Side-chain substitutions in a minibinder against lumazine synthase

The target is 6,7-dimethyl-8-ribityllumazine synthase from Rikenellaceae, or possibly one domain of it: MGELRIGIVMVKEQMSFAQRHLSATTESLKALGCAESDIKIISSPTVLNVPLTTQFFAEYTEVDAVIVLVEPSQSREYETMLYGITRLQMTWNMPVLVGDCTAAEQAVEMVRTQSEMEAAAPDYVNTDHKSVN

The starting design is a helical minibinder of 84 residues: SSEEDDRRYVEILKRALRDVQAASPGERDAKVADAKRVAIGIKKLRGADRRSDKNVIRIISLLPERLSEEQIDAIAAQIVEILR

Backbone model:
Amino acid sequence: MGELRIGIVMVKEQMSFAQRHLSATTESLKALGCAESDIKIISSPTVLNVPLTTQFFAEYTEVDAVIVLVEPSQSREYETMLYGITRLQMTWNMPVLVGDCTAAEQAVEMVRTQSEMEAAAPDYVNTDHKSVN
Amino acid sequence: SSEEDDRRYVEILKRALRDVQAASPGERDAKVADAKRVAIGIKKLRGADRRSDKNVIRIISLLPERLSEEQIDAIAAQIVEILR
């Protein structure tokens, strides 16, 4: 699988939640083989900005997955954010885990699953019978 | 040579993208999936970094409804470059 590069999104309006979970998340990622230099951290101003902030990782960085540290809620804002994250994952083919420090193991599992499924996929292109190379 | 391989991969991708453009509305999703599979196949043959498919899958997922031959050529070349 090689080196793991993980993005972490924190929510500025929830800094006490973010600070409580950031250390455990980075320690878990390091225990799972992610070098500290391969962990990138960015703050989202609000919960509603989380999907776009996560998209910045997909567009502008070379990460394998993103972990979003956001306080669980019954709010409309939280549910809207989750919907955006679900859509973003499929558009960018990039795992995004929402929650707390337990998301680190799930993020690595998703990256492993993605790699294994791709490796096992049929050969869509290559044949030995090509007349031009 | 890697230049000959690149040219071949571009032509394979162009055919897949033309199939998307030529597809009826009911067939378009299937042709988009075929184009994604072709790109994944090229990635595997090149041994490209696993992270490179983020941009490629996005490009194919967000194709304009209409594509000119110039756009097809440019998109295919861009994908092969990303998968280098």

The site considered here spans three stretches of the target: Ala58 to Ala65, which includes the acidic Glu59, Glu62 and Asp64; Met90 to Pro95, a helix end and loop containing Trp92; and a largely helical region from Gln114 to Asp128. All structures and effects on binding described here are computed by a prediction model, not measured at the bench.

Each trial mutates the best design so far, called the reference, and is compared with it. Mutated residues always belong to the binder, and the residues they contact belong to the target.

The first trial introduces Asp5Glu/Asp34Glu/Arg37Met into the starting design, which has no reliable pose and hence no assignable contacts. Predicted binding after these mutations is weaker. The variant also fails to dock convincingly, leaving no structural explanation.

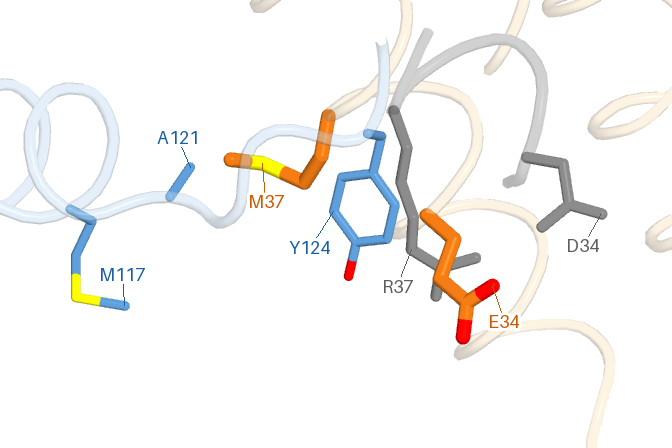
Arg37Met and Asp34Glu near target Met117, Ala121 and Tyr124, with old side chains in gray, new ones in orange and target residues in blue. Here and below, any dashes link polar atoms that lie close in one sampled model; the text goes by what most predictions agree on, which may be fewer bonds.

Ile57Met alters the third helix of the same undocked design. For this binder, the mutation is predicted to help binding greatly, and the variant becomes the reference. A pose emerges in which Met57 packs against Trp92 and Asn93. Methionine is longer and more flexible than β-branched isoleucine, which probably lets it reach and fit against the tryptophan ring.

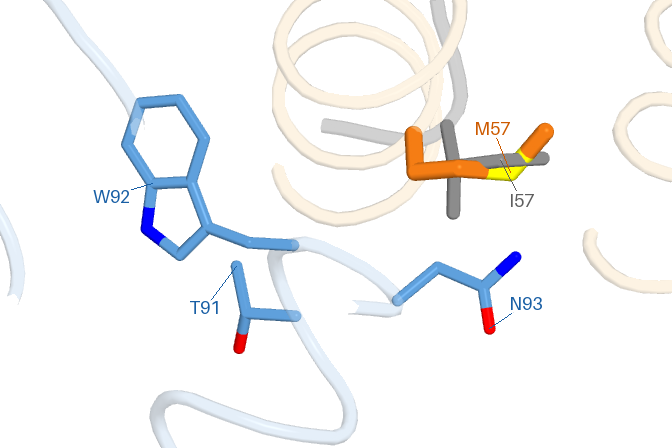
Ile57Met beside target Thr91, Trp92 and Asn93.

Next comes Gly41Tyr/Leu45Trp/Arg50Met. Gly41 grazes Tyr124 and Val125, and Leu45 rests on Val125. Arg50 forms a salt bridge with Asp64, packs against Met1 and hydrogen-bonds to the backbone of Met1 and Glu3. The predicted effect is a sharp reduction in binding. No dependable pose remains; the large rings may crowd the surface around Val125, while methionine cannot supply arginine's charge.

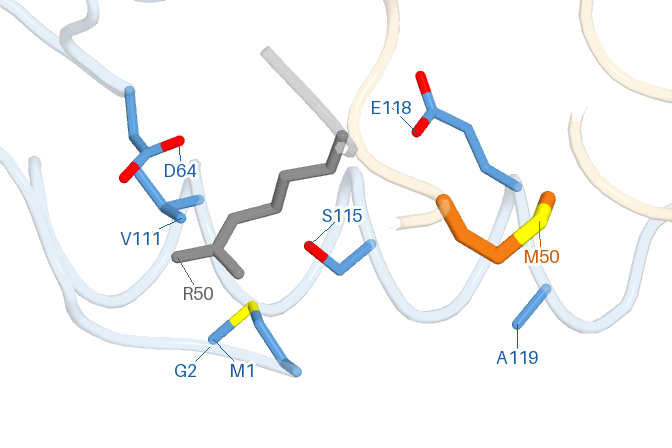
Arg50Met with target Met1, Asp64 and Glu118.

In Arg8Leu/Gly41Leu/Lys44Val, Arg8 and Gly41 lie at the fringe of Val125, whereas Lys44 packs against Glu118 and hydrogen-bonds to the backbone of Glu118, Ala119 and Ala121. Modelled binding afterwards is much weaker, and the pose becomes uncertain. Valine has no amine to offer backbone carbonyls, and position 41 may lack room for a large side chain, but neither cause is isolated.

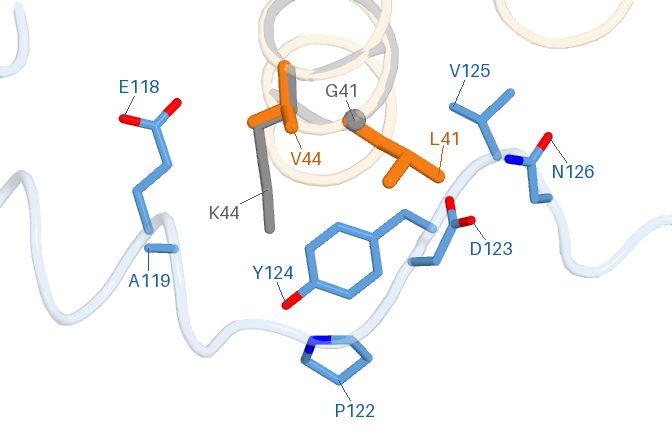
Lys44Val and Gly41Leu laid onto the earlier design's pose, near target Glu118, Ala119, Tyr124 and Val125.

Asp34Glu/Arg37Met/Lys54Tyr replaces an aspartate with no stable contact, an arginine resting on Tyr124, and a lysine that touches Met94 and bonds to the backbone of Asn93. This combination is predicted to help binding substantially and becomes the reference.

Glu34 now reaches Tyr124, and Met37 covers Ala121 and Tyr124. Tyr54 sits among Ala58, Val63, Trp92, Asn93 and Met94 and hydrogen-bonds to the backbone of Val63 and Asp64. Elsewhere in the binder, Lys36 engages Met90 and Asn93, while Lys44 and Arg50 give up some backbone bonds. Tyrosine plausibly suits a nonpolar recess with a polar edge. The other two mutations did not help in the undocked design, but their share here cannot be separated.

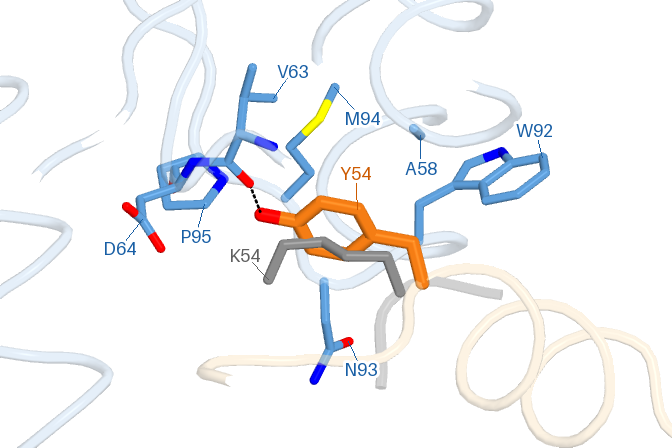
Lys54Tyr among target Ala58, Val63, Asp64, Trp92, Asn93 and Met94.

Leu45Phe enlarges a side chain that lies against Pro122 and Val125. Its computed effect is to reduce binding. Phe45 retains Val125 but loses Pro122, and the binder's Tyr54 parts from Val63, suggesting that in this background the rigid ring shifts the binder's seating.

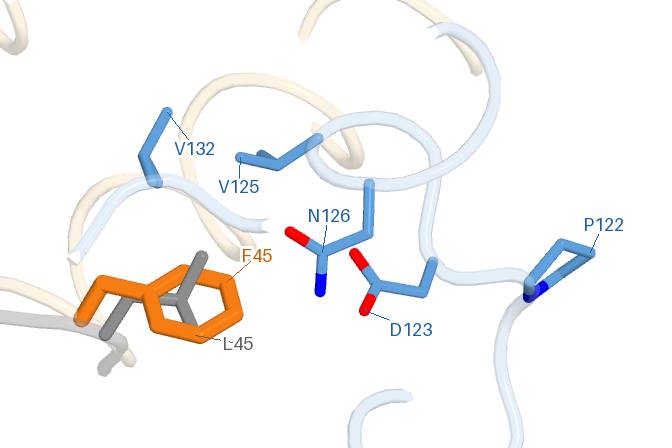
Leu45Phe near target Pro122 and Val125.

Ile42Phe/Leu45Val/Arg51Leu changes the same leucine, an isoleucine that only brushes Val125, and an arginine with no persistent partner. Binding after these mutations is predicted to be far weaker, with no trustworthy pose. Valine may be too short to span Pro122 and Val125, although either accompanying change could be responsible.

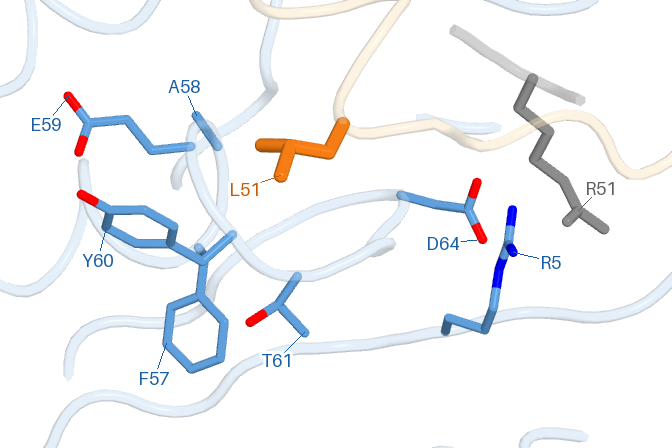
Arg51Leu laid onto the earlier design's pose, near target Glu59, Tyr60 and Thr61.

In Glu34Tyr/Ile40Leu/Asn55Tyr, Glu34 starts against Tyr124, Ile40 against Glu118 and Ala121, and Asn55 in marginal contact with Ala58, Glu59 and Trp92. The set is expected to hinder binding severely, and the model no longer places the binder with confidence. The added rings may not fit, or leucine's different branching may spoil the packing at position 40.

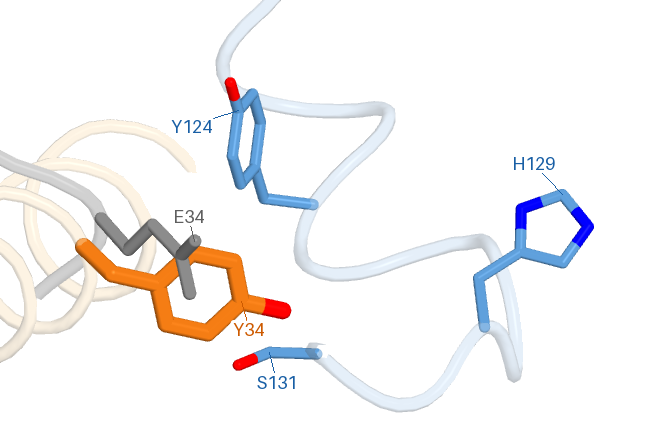
Glu34Tyr near target Tyr124, His129 and Ser131.

Met37Leu/Ile42Lys/Arg58Gln alters the methionine on Ala121 and Tyr124, the isoleucine skirting Val125, and an arginine lying against Thr91 and Trp92. The result is a steep fall in predicted binding. Without a credible pose the cause is unclear, though leucine shortens the reach at 37 and lysine brings charge near a nonpolar residue.

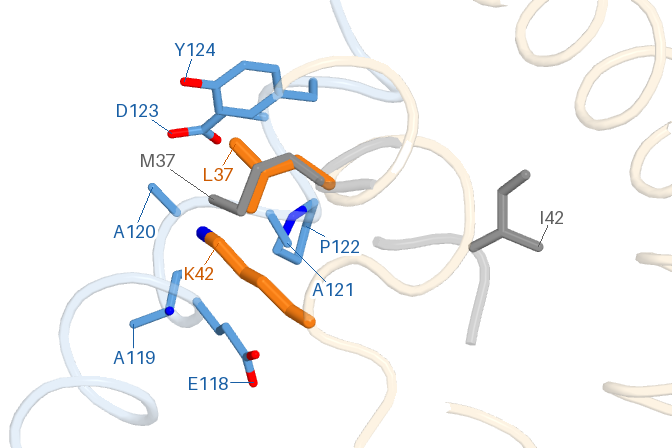
Ile42Lys and Met37Leu laid onto the earlier design's pose, near target Ala121, Pro122 and Tyr124.

Arg8Ile/Met37Leu/Asn55Met revisits that methionine, along with Arg8, now hydrogen-bonded to Asn126, and the loosely engaged Asn55. Computed binding after these mutations is weaker. Ile8 meets His129 and Met55 meets Trp92, but Leu37 holds Tyr124 without Ala121. The new packing apparently does not repay the lost hydrogen bond and the poorer coverage at 37.

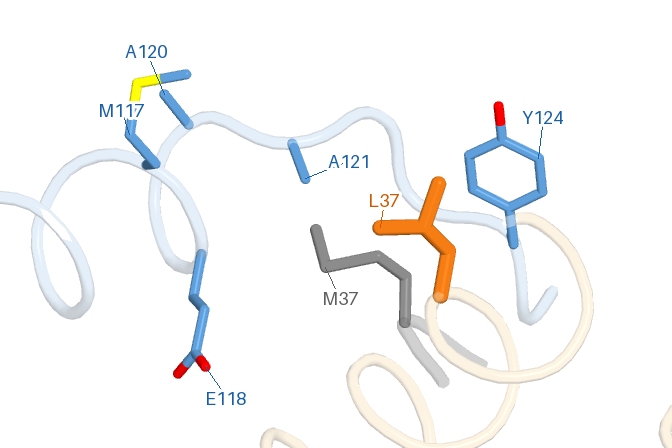
Met37Leu with target Ala121 and Tyr124.

Tyr9Phe/Ile40Ala/Ile42Pro affects Tyr9, which leans on Val125, Ile40 over Glu118 and Ala121, and the peripheral Ile42. For this binder, the mutations are predicted to hinder binding badly, and no clear pose survives. Alanine removes most of a packing side chain, and proline within the second helix could distort it, since proline has no backbone hydrogen to donate.

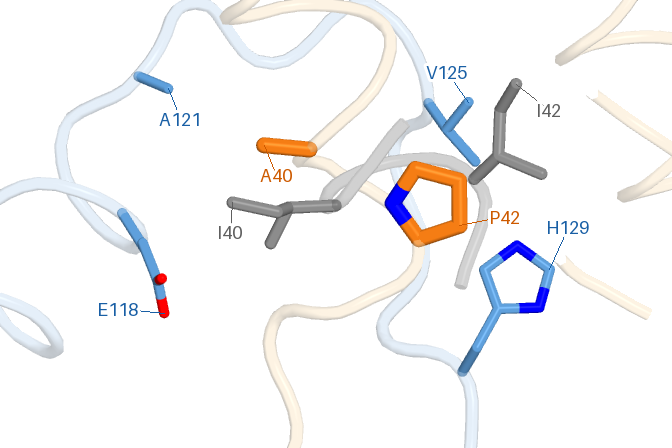
Ile40Ala and Ile42Pro near target Glu118, Ala121 and Val125.

In Lys36His/Arg51His/Ser61Tyr, Arg51 has no steady partner, but Lys36 bonds to Asn93 and the backbone of Met90, and Ser61 fits against Thr91, bonding to its backbone. These changes greatly reduce modelled binding and leave the docking unresolved. Histidine probably cannot match lysine's reach, and tyrosine may be too bulky for serine's close approach.

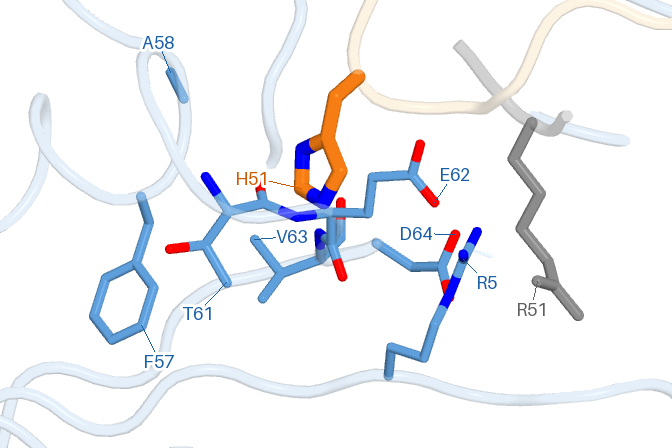
Arg51His laid onto the earlier design's pose, near target Thr61, Glu62 and Asp64.

Tyr54Ile replaces only the tyrosine that lies between Ala58, Val63 and the Trp92 to Met94 stretch and bonds to the target's backbone. Predicted binding after this mutation is far weaker, and the binder has no assured placement. The loss belongs to this position alone. Hydrophobicity is evidently insufficient; the ring's shape, the hydroxyl or both seem necessary.

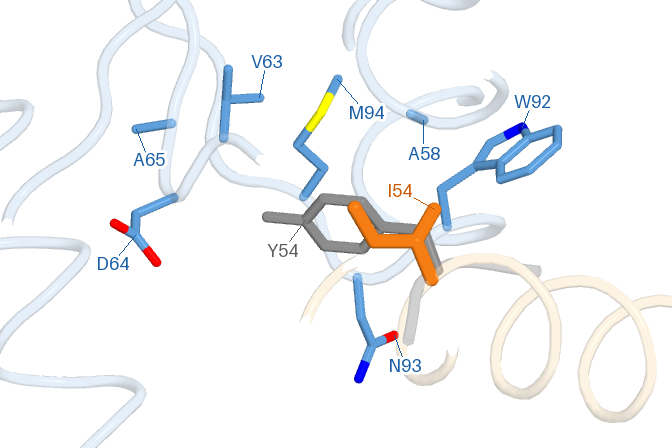
Tyr54Ile laid onto the earlier design's pose, among target Ala58, Val63, Asp64 and Met94.

Leu45Phe/Asp49Ser/Arg58Pro changes the leucine on Pro122 and Val125, a loop aspartate without lasting contacts, and the arginine on Thr91 and Trp92. Together they are predicted to help binding, and the variant becomes the reference.

Phe45 now keeps both partners, Ser49 hydrogen-bonds to Glu62, and Pro58 rests on Trp92. The binder's Arg51 gains a salt bridge with Glu62 and packing against Thr61, and its Asn55 bonds to the backbone of Ala58, although Tyr54 leaves Trp92. Removing a negative charge near Glu62 may allow this closer approach. Because Leu45Phe alone was unfavorable, the gain presumably depends on one or both of its companions.

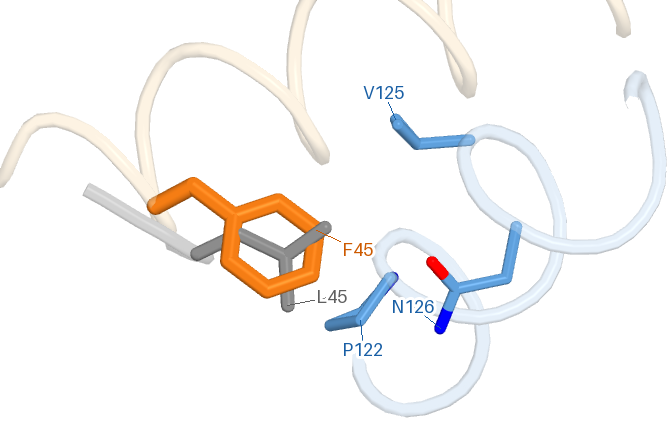
Leu45Phe with target Pro122, Val125 and Asn126.

Phe45Met/Tyr54Ala/Asn55Glu replaces that phenylalanine, the tyrosine bonded to Val63 and Asp64, and an asparagine bonded to the backbone of Ala58 and Glu59. The effect is a large drop in expected binding. Met45 only skims its neighbors, Ala54 touches just Trp92, and Glu55 finds no stable partner. The binder also loses its Ser49 bond to Glu62 and its Arg50 salt bridge to Glu118. Alanine probably leaves the recess empty, while glutamate is ill suited to backbone carbonyls in an acidic region.

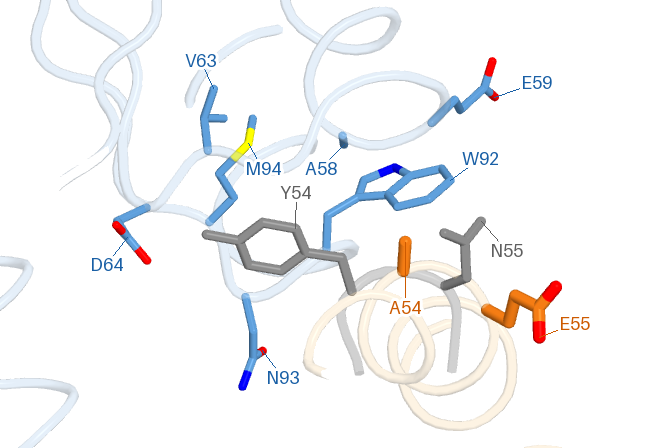
Tyr54Ala and Asn55Glu near target Ala58, Glu59, Val63 and Trp92.

In Arg15Gln/Lys44Ser/Tyr54Leu, the same tyrosine changes alongside Arg15, which grazes Asp128, and Lys44, which packs against Glu118 and Pro122 and bonds to the Glu118 backbone. Binding afterwards is predicted to be weaker. Gln15 makes no steady contact and Ser44 scarcely reaches Pro122. Leu54 packs against Ala58, Trp92 and Met94 but lacks tyrosine's hydrogen bonds. The binder's Arg50 and Arg51 lose their salt bridges, although Arg50 gains bonds to Glu62 and Val63. Leucine may fill the recess better than isoleucine or alanine, though the backgrounds differ.

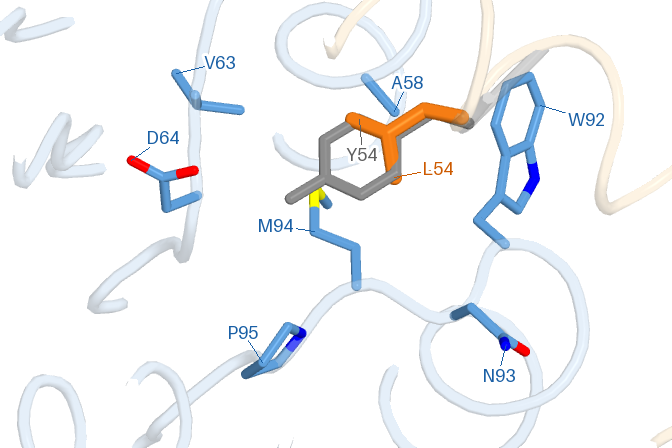
Tyr54Leu among target Ala58, Val63, Trp92 and Met94.

Arg8Glu/Ile40Leu/Ser61Asn alters an arginine now just touching Val125, the isoleucine on Glu118 and Ala121, and the serine bonded to Thr91. The mutations are predicted to hinder binding strongly. Glu8 reaches Val132 and Asn61 adds a bond to the Met90 backbone, but Leu40 loses Ala121. The binder's Lys36 is separated from Met90 and Asn93, and its Asp53 comes close to the like-charged Glu118. Asparagine may displace the lysine, so that a local gain disrupts a neighboring interaction.

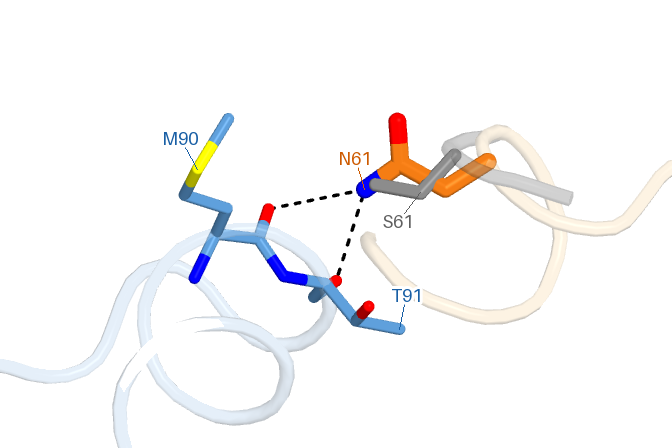
Ser61Asn beside target Met90 and Thr91.

The best design overall carries Asp34Glu/Arg37Met/Leu45Phe/Asp49Ser/Lys54Tyr/Ile57Met/Arg58Pro. It has a confidently modelled interface and far stronger predicted binding than the starting design.

Its sequence is: SSEEDDRRYVEILKRALRDVQAASPGERDAKVAEAKMVAIGIKKFRGASRRSDYNVMPIISLLPERLSEEQIDAIAAQIVEILR

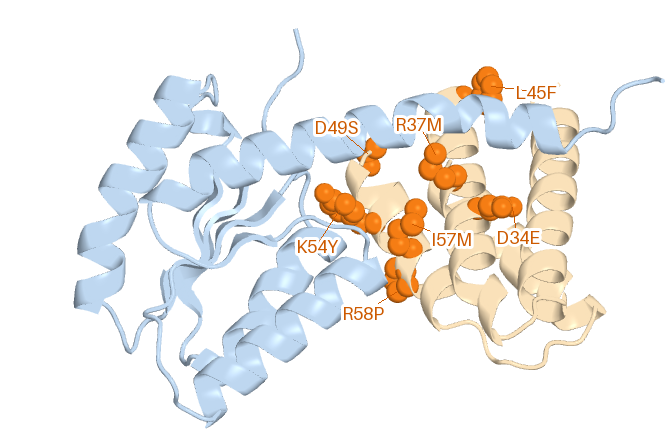
The final complex, with the target in pale blue, the binder in pale orange and side chains that differ from the start as orange spheres.

The predictions favor a binder anchored through its third helix, with tyrosine at 54 to pack between the target's Ala58, Val63 and Met94 while bonding to the backbone, and flexible methionine at 57 against Trp92. Single mutations support both choices; the remaining preferences rest mostly on combined changes and are less certain. Along the target's Glu118 to Val125, the models favor packing from the binder's Glu34, Met37, Ile40 and Phe45, the last only together with Ser49 and Pro58. Around these, they favor lysines at 36 and 44 to reach backbone carbonyls, arginines at 50 and 51 to pair with Glu118 and Glu62, and compact hydrogen-bonding side chains at 49, 55 and 61. They disfavor aliphatic replacements at 54, leucine at 37, leucine or alanine at 40, added bulk at 41 or 61, and negative charge facing the target's acidic residues.